# Redesigning a minibinder for an Actinomyces DUF4406 protein

The target is a DUF4406 domain-containing protein from Actinomyces.

Target sequence: MRLYIAGPITGTDDFQAAFSNAAKDLREAGYDVRNPAAISPDAAMEKRRPRDTSWQMWMRVTTAMLATCDGVALLPGWRASRGAMVEADWAEAIGLPVMEIDDWLEERRYA

Starting binder: DDRFSRDELERAKALIQRFIPKLERELAERERRPGGEDPEENERRMRSIRRNLTLGRESLLVLDALLEA

Folding the sequences together gives this model.
């Protein structure tokens, strides 16, 4: 079972550590994990001619990636993140389970 | 970065393709029927459905590109 991690990135200090710690906890509980914060933005996107496509390209890539997963794990603060709110709503629209990370960890404890 | 198997990409594509017509039907139903006592909530849900349809169609383009690579 593979989980996509959704949470605040833009404007969040050390968001990579928060995503990495969440990925570690979920993997130790027996989940496979897609961590979008560990995926460098497409190097071609960073080195392409100057145009602002970062939000739209990020959303396209992450929503396609999310569809390859079996569920979404929400990090604390996700309600203040536009990206995480959109990702959660998208996952629900395509019928995937969406829960906060602590709920996913609790399910493994009793499984 | 992480590689996707062809099977994973095909399953993701099939999942999205299954839900697009469900979203289209829900949008059409909401457009025909006002939101009862909460029309602002109905408008918010319709905006969400329209956004998800756009995301779904664009995700299919990304997945098709990955399958052709």
């Amino acid at each position: 079972m593979r989980l996509y991690i959704a949470g605040p990135i833009t404007g969040t200090d050390d968001f990579q550590a928060a995503f990495s710690n969440a990925a570690k906890d979920l993997r130790e509980a027996g989940y496979d994990v897609r961590n979008p914060a560990a995926i460098s933005p497409d190097a071609a996107m960073e080195k392409r001619r100057p145009r602002d496509t970062s939000w739209q390209m990020w959303m396209r890539v992450t929503t396609a990636m999310l569809a390859t997963c079996d569920g979404v794990a929400l990090l604390p603060g996700w309600r203040a993140s536009r990206g995480a709110m959109v990702e959660a709503d998208w996952a629900e629209a395509i019928g995937l389970p969406v829960m906060e990370i602590d709920d996913w960890l609790e399910e493994r404890r009793y499984a | 970065d992480d590689r996707f198997s062809r099977d994973e990409l095909e399953r993701a594509k099939a999942l999205i393709q299954r839900f697009i017509p469900k979203l289209e039907r829900e949008l059409a139903e909401r457009e025909r029927r006002p939101g009862g006592e909460d029309p602002e909530e109905n408008e918010r849900r319709m905006r969400s459905i329209r956004r998800n349809l756009t995301l779904g169609r664009e995700s299919l383009l990304v997945l098709d590109a990955l399958l052709e690579a």

Every structure and effect described here comes from computational prediction, not from measurement.

## Step 1: D1E and A12V

The starting binder is the current lead. Its D1, in the opening loop, has no steady target contact, while A12 in helix 1 rests against target A67 and T68. Is predicted binding preserved with D1E and A12V?

Prediction: No, it drops sharply, and both swaps are discarded. No reliable pose emerges. Branched valine may not fit where alanine sits, though the swaps are not tested separately.

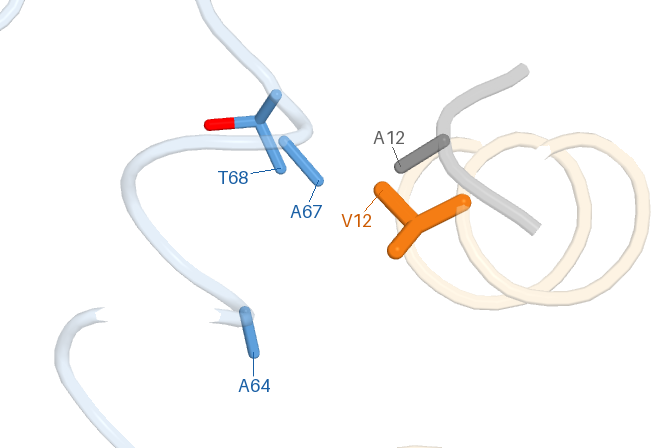
A12V beside target A64, A67 and T68, with the old side chain gray, the new one orange and target residues blue. Only one of the repeated predictions is pictured each time, with dashes for its possible hydrogen bonds; the text goes by what most predictions agree on, which may be fewer bonds.

## Step 2: F19L and E58R

Binder F19 in helix 1 lies against target I94 and G95, and binder E58 in helix 2 forms a salt bridge with target R60. Is F19L with E58R an improvement or a regression?

Prediction: A regression, so the lead stands. L19 touches target W90, A93 and I94, but other binder residues lose contacts with target A93 and L96. R58 still meets target R60, without the salt bridge. Shifted packing or repulsion between the arginines could be responsible.

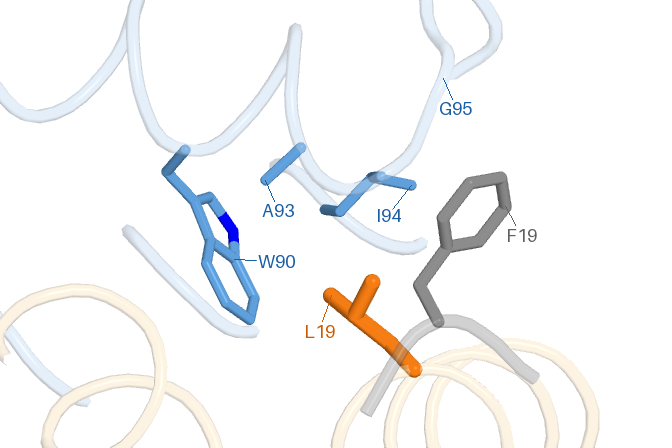
F19L with target W90, A93, I94 and G95.

## Step 3: N52E

Binder N52 in helix 2 hydrogen-bonds to target D89 and nestles against target W90 and A93. Could N52E boost predicted binding?

Prediction: No, it likely weakens it greatly, and the lead stays. The binder cannot be placed with confidence. Glutamate probably removes a hydrogen-bond donor while setting a negative charge beside target D89.

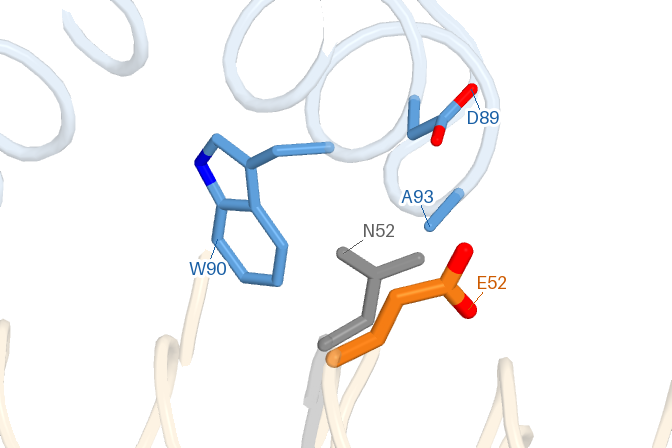
N52E with target D89, W90 and A93.

## Step 4: L15F and S59Q

Binder L15 in helix 1 touches target I94 and L96. Binder S59 in helix 2 hydrogen-bonds to target T63 and sits against target A64. Should we worry that L15F with S59Q might wreck binding?

Prediction: Yes, binding is expected to worsen badly, so neither is kept. The pose becomes uncertain. Both swaps add bulk, and either could crowd the interface.

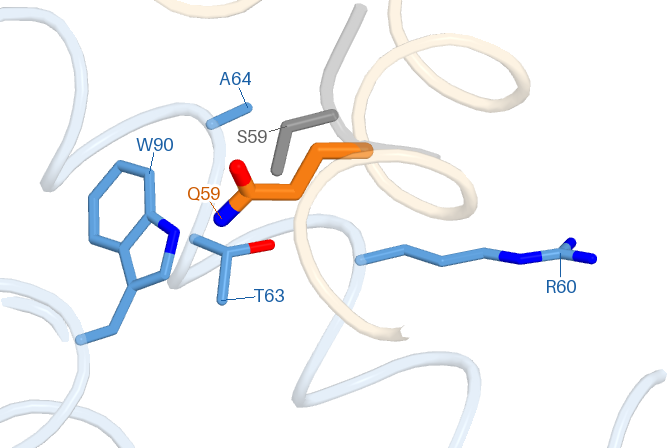
S59Q with target R60, T63, A64 and W90.

## Step 5: R3Q and S59Y

Binder R3 in the opening loop grazes target R34, while binder S59 meets target T63 and A64. How would you characterise the outcome of R3Q with S59Y?

Prediction: Severely impaired binding in the model, leaving the lead unchanged. Y59 reaches target T63 and W90, and binder F4 gains target A64, but helix 1 loses contacts with target A67, I94 and L96. The large ring may wedge the binder out of position, though R3Q could contribute.

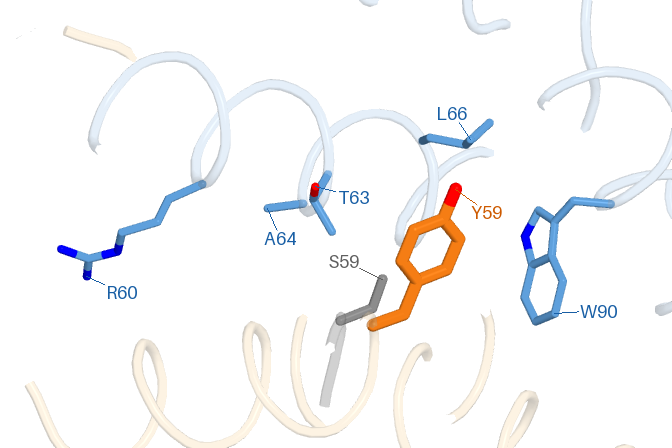
S59Y with target R60, T63, A64, L66 and W90.

## Step 6: A12N and F19Y

Binder A12 faces target A67 and T68, and binder F19 covers target I94 and G95. True or false: A12N with F19Y strengthens predicted binding?

Prediction: False; it gets far weaker, and both are dropped. No dependable pose remains. Asparagine may be too large for position 12, but the added hydroxyl at 19 cannot be cleared of blame.

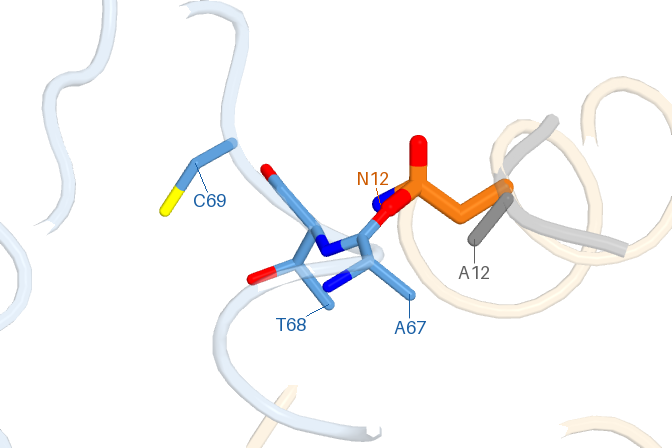
A12N with target A67, T68 and C69.

## Step 7: F4Y and S59A

Binder F4 in the opening loop leans on target R34, M65 and T68, and binder S59 has its hydrogen bond to target T63. Is predicted binding preserved with F4Y and S59A?

Prediction: Preserved and improved, making this the current lead. Y4 keeps target R34 and T68, A59 fits against target T63 and A64, and binder R3 gains a backbone hydrogen bond to target R34. Small size may matter more at 59 than serine's hydrogen bond, although the gain belongs to the pair.

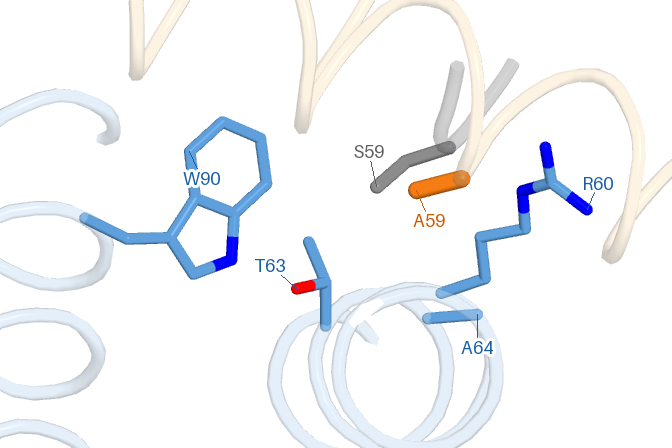
S59A with target R60, T63, A64 and W90.

## Step 8: E8Q

Binder E8 in helix 1 forms salt bridges with target R2 and R34. Is E8Q an improvement or a regression against the current lead?

Prediction: A regression, so E8 stays. Q8 retains only a hydrogen bond to target R2. Glutamine is about the same size as glutamate but neutral, which suggests that the charge matters.

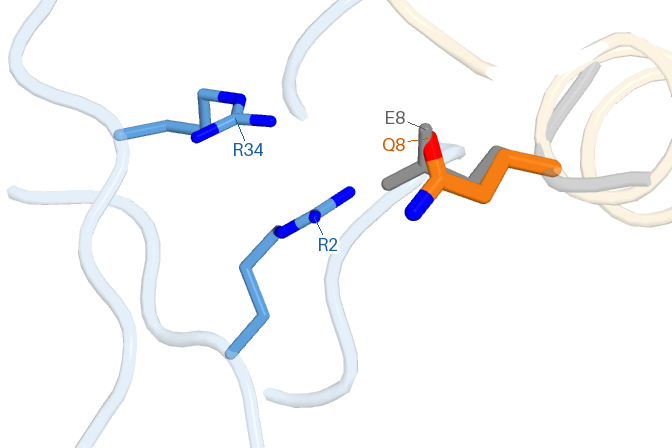
E8Q with target R2 and R34.

## Step 9: V62F

Binder V62 in helix 2 rests on target R60 and A64. Could V62F boost predicted binding?

Prediction: No, it likely stays level, and valine is retained. F62 keeps those partners and adds target M45 and V61, so the wider contact brings no evident benefit.

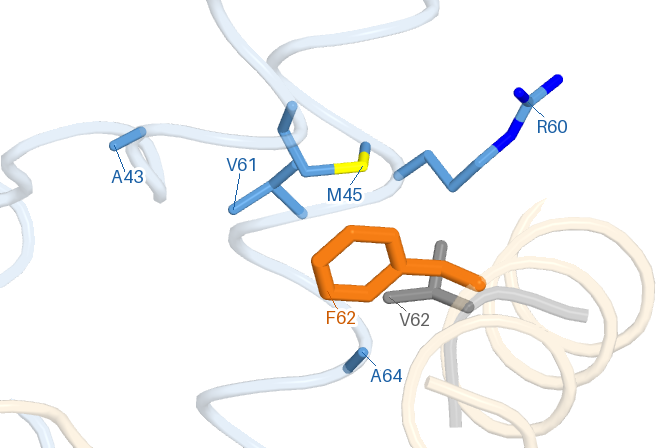
V62F with target A43, M45, R60, V61 and A64.

## Step 10: A59H and V62W

Binder A59 touches target T63 and A64, and binder V62, a turn further along, touches target R60 and A64. Is there reason to fear A59H with V62W?

Prediction: Yes, modelled binding falls steeply, and both are discarded. The complex has no trustworthy pose. Position 62 accepts phenylalanine, so crowding at 59 seems the likelier cause, though tryptophan is larger still.

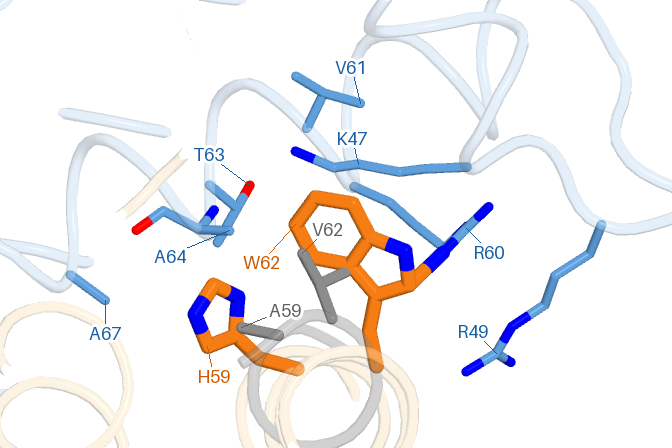
A59H and V62W with target residues including R60, V61, T63, A64 and A67.

## Step 11: L55N

Binder L55 in helix 2 lies against target W90. How would you describe binding after L55N?

Prediction: Essentially unchanged in the model, so the lead stands. N55 only brushes target T63 and V86. Leucine's contact with the tryptophan appears dispensable.

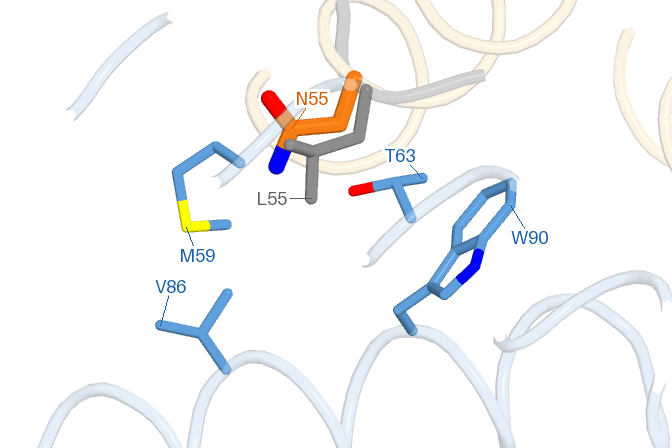
L55N with target M59, T63, V86 and W90.

## Step 12: A65Q

Binder A65, late in helix 2, makes no lasting contact with the target. True or false: A65Q strengthens predicted binding?

Prediction: False; it is about the same, and alanine stays. Q65 just grazes target K47, probably too lightly to matter.

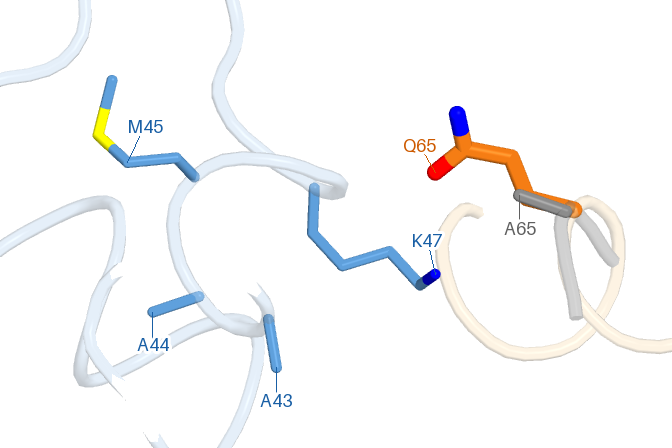
A65Q with target A43, A44, M45 and K47.

## Step 13: Y4H and A59V

Binder Y4 leans on target R34 and T68, and binder A59 on target T63 and A64. Does predicted binding hold up with Y4H and A59V?

Prediction: No, it is greatly reduced, and neither is kept. H4 shifts to target M65, while V59 keeps alanine's partners. Binder R3 loses its backbone hydrogen bond and binder V62 leaves target A64, although binder N52 gains a backbone hydrogen bond to target W90. Histidine may unsettle the loop, or valine may lift helix 2.

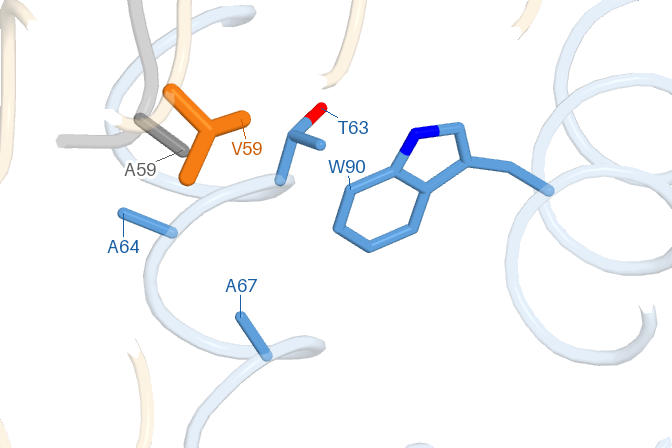
A59V with target T63, A64, A67 and W90.

## Step 14: Y4T and L55E

Binder Y4 sets its ring against target R34 and T68, and binder L55 meets target W90. Does Y4T with L55E bring an improvement or a regression?

Prediction: A regression, so the lead holds. T4 has no steady partner and E55 only skims target R60 and T63, while binder R45 gains a salt bridge to target D89. Since L55N is tolerated, the lost ring or the added charge is a likelier cause than the missing leucine.

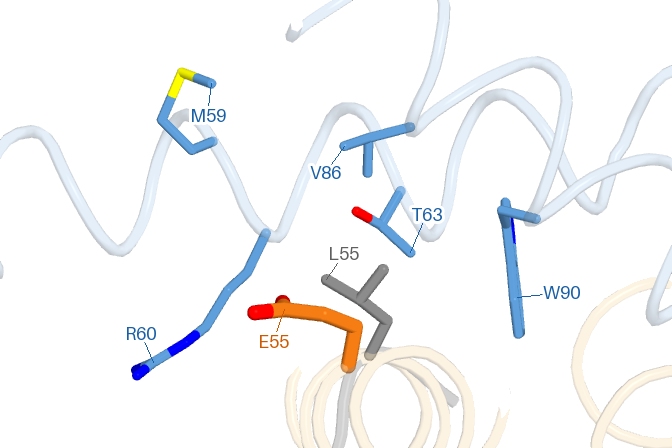
L55E with target M59, R60, T63, V86 and W90.

## Step 15: N52L

Binder N52 still hydrogen-bonds to target D89 beside target W90 and A93. Could N52L tighten predicted binding?

Prediction: No, it likely weakens it, and asparagine stays. L52 touches target D89 and W90 without the hydrogen bond. Binder L23 loses target A93, and binder L55 loses target W90. Together with N52E, this suggests the site favors a compact hydrogen-bond donor.

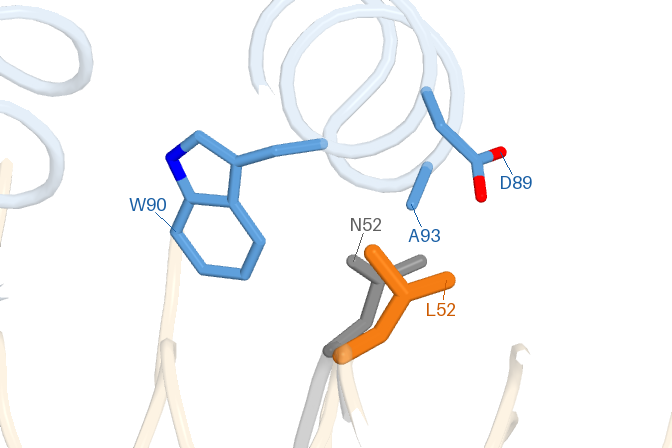
N52L with target D89, W90 and A93.

## Step 16: I16F and V62L

Binder I16 in helix 1 fits against target A67 and W90, and binder V62 against target R60 and A64. Should I16F with V62L worry us?

Prediction: Yes, binding is expected to suffer heavily, so both are dropped. No convincing pose is found. Given the tolerance for phenylalanine at 62, the bulky ring at 16 is the stronger suspect.

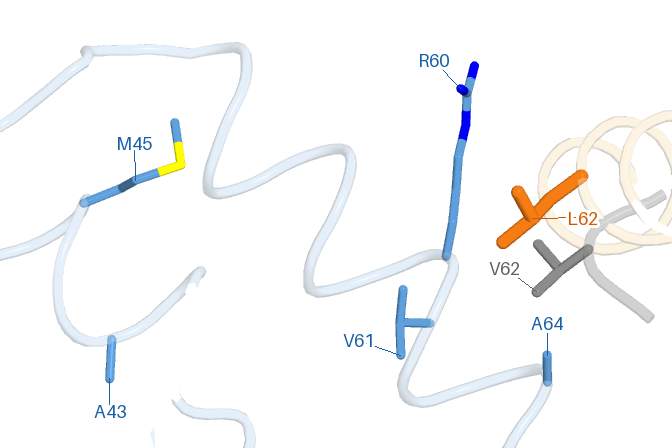
V62L with target A43, M45, R60, V61 and A64.

## Step 17: F19K

In the current lead, binder F19 touches target I94. What outcome would you expect from F19K?

Prediction: Improved binding in the model, and this becomes the current lead. K19 also touches target I94, so the contacts do not explain the gain. Lysine may suit a partly exposed site, packing with its carbon chain while its charge faces water. The earlier leucine and tyrosine came with other swaps and offer no clean comparison.

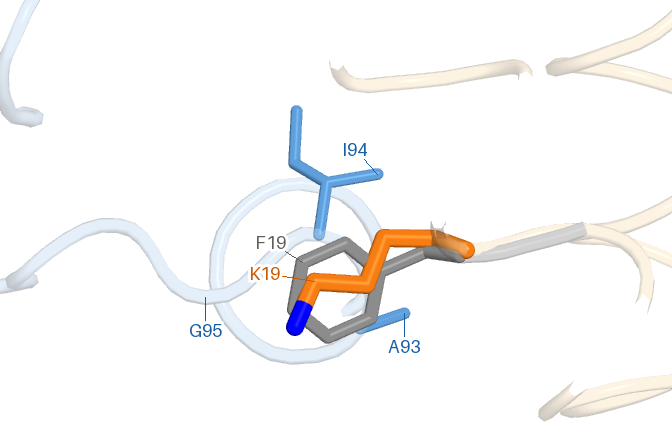
F19K with target A93, I94 and G95.

## Step 18: A12L and E58R

Binder A12 sits against target A67 and T68, and binder E58 pairs with target R60. True or false: A12L with E58R strengthens predicted binding?

Prediction: False; it gets much weaker, and the lead is unchanged. As with valine and asparagine at 12, no reliable pose emerges. Crowding there would fit all three, although arginine at 58 may add repulsion.

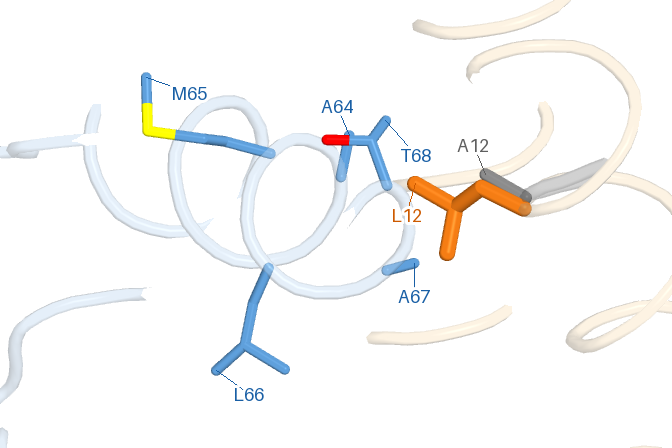
A12L, laid onto the earlier design's pose, with target A64, M65, L66, A67 and T68.

## Step 19: D1S and E58G

Binder D1 has no steady partner, while binder E58 both packs against target R60 and forms a salt bridge with it. Is predicted binding preserved with D1S and E58G?

Prediction: Preserved and improved, so both join the current lead. S1 has no steady partner either, and G58 scarcely reaches target R60. However, binder L55 gains target M59 and binder V62 gains target V61. Removing the side chain may let helix 2 settle closer, but neither swap is tested alone.

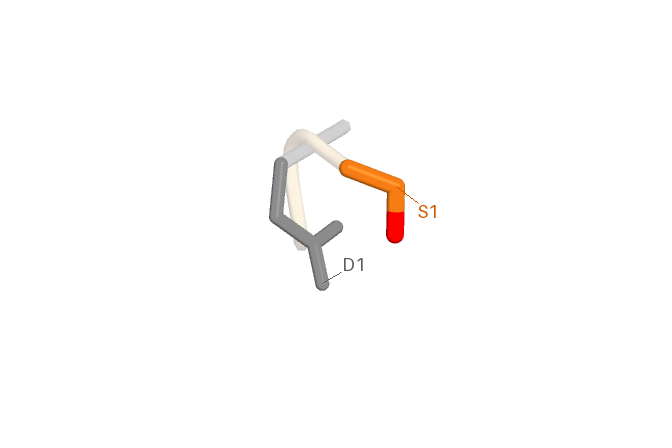
D1S, with no target residue close enough to be drawn.

## The resulting design

The best design is the one from step 19, carrying D1S, F4Y, F19K, E58G and S59A. It is predicted to bind far better than the start, and its interface is modelled with confidence.

Final sequence: SDRYSRDELERAKALIQRKIPKLERELAERERRPGGEDPEENERRMRSIRRNLTLGRGALLVLDALLEA

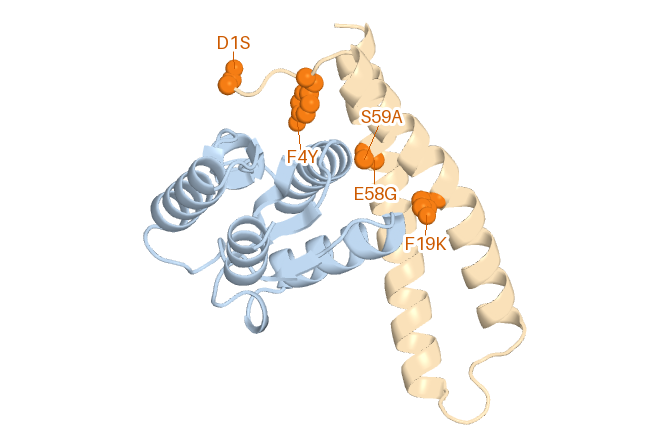
The whole final complex, with the target pale blue, the binder pale orange and side chains that differ from the start as orange spheres.

## What does this target want from a binder?

The predictions favor small side chains against the target helix that carries T63, A64, A67 and T68. Alanine suits binder positions 12 and 59. Every variant with something larger than alanine at 12 or serine at 59 fares far worse, though each includes a second swap. Around them, binder L15, I16, V62 and L63 supply nonpolar packing, and bulky rings at 15 and 16 look risky.

Single swaps support two polar anchors: a negative charge at binder position 8 for target R2 and R34, and asparagine at 52 for target D89, which binder S48 and R51 also engage. The predictions argue against neutralising position 8 or placing leucine or, especially, glutamate at 52.

Elsewhere in the binder, they favor lysine over phenylalanine at 19 and, on paired evidence only, tyrosine at 4 and glycine at 58. Arginine at 58, facing target R60, appears only in losing pairs. Positions 55, 62 and 65 each tolerate a swap without predicted gain, so extra contact alone is no reason to enlarge a side chain.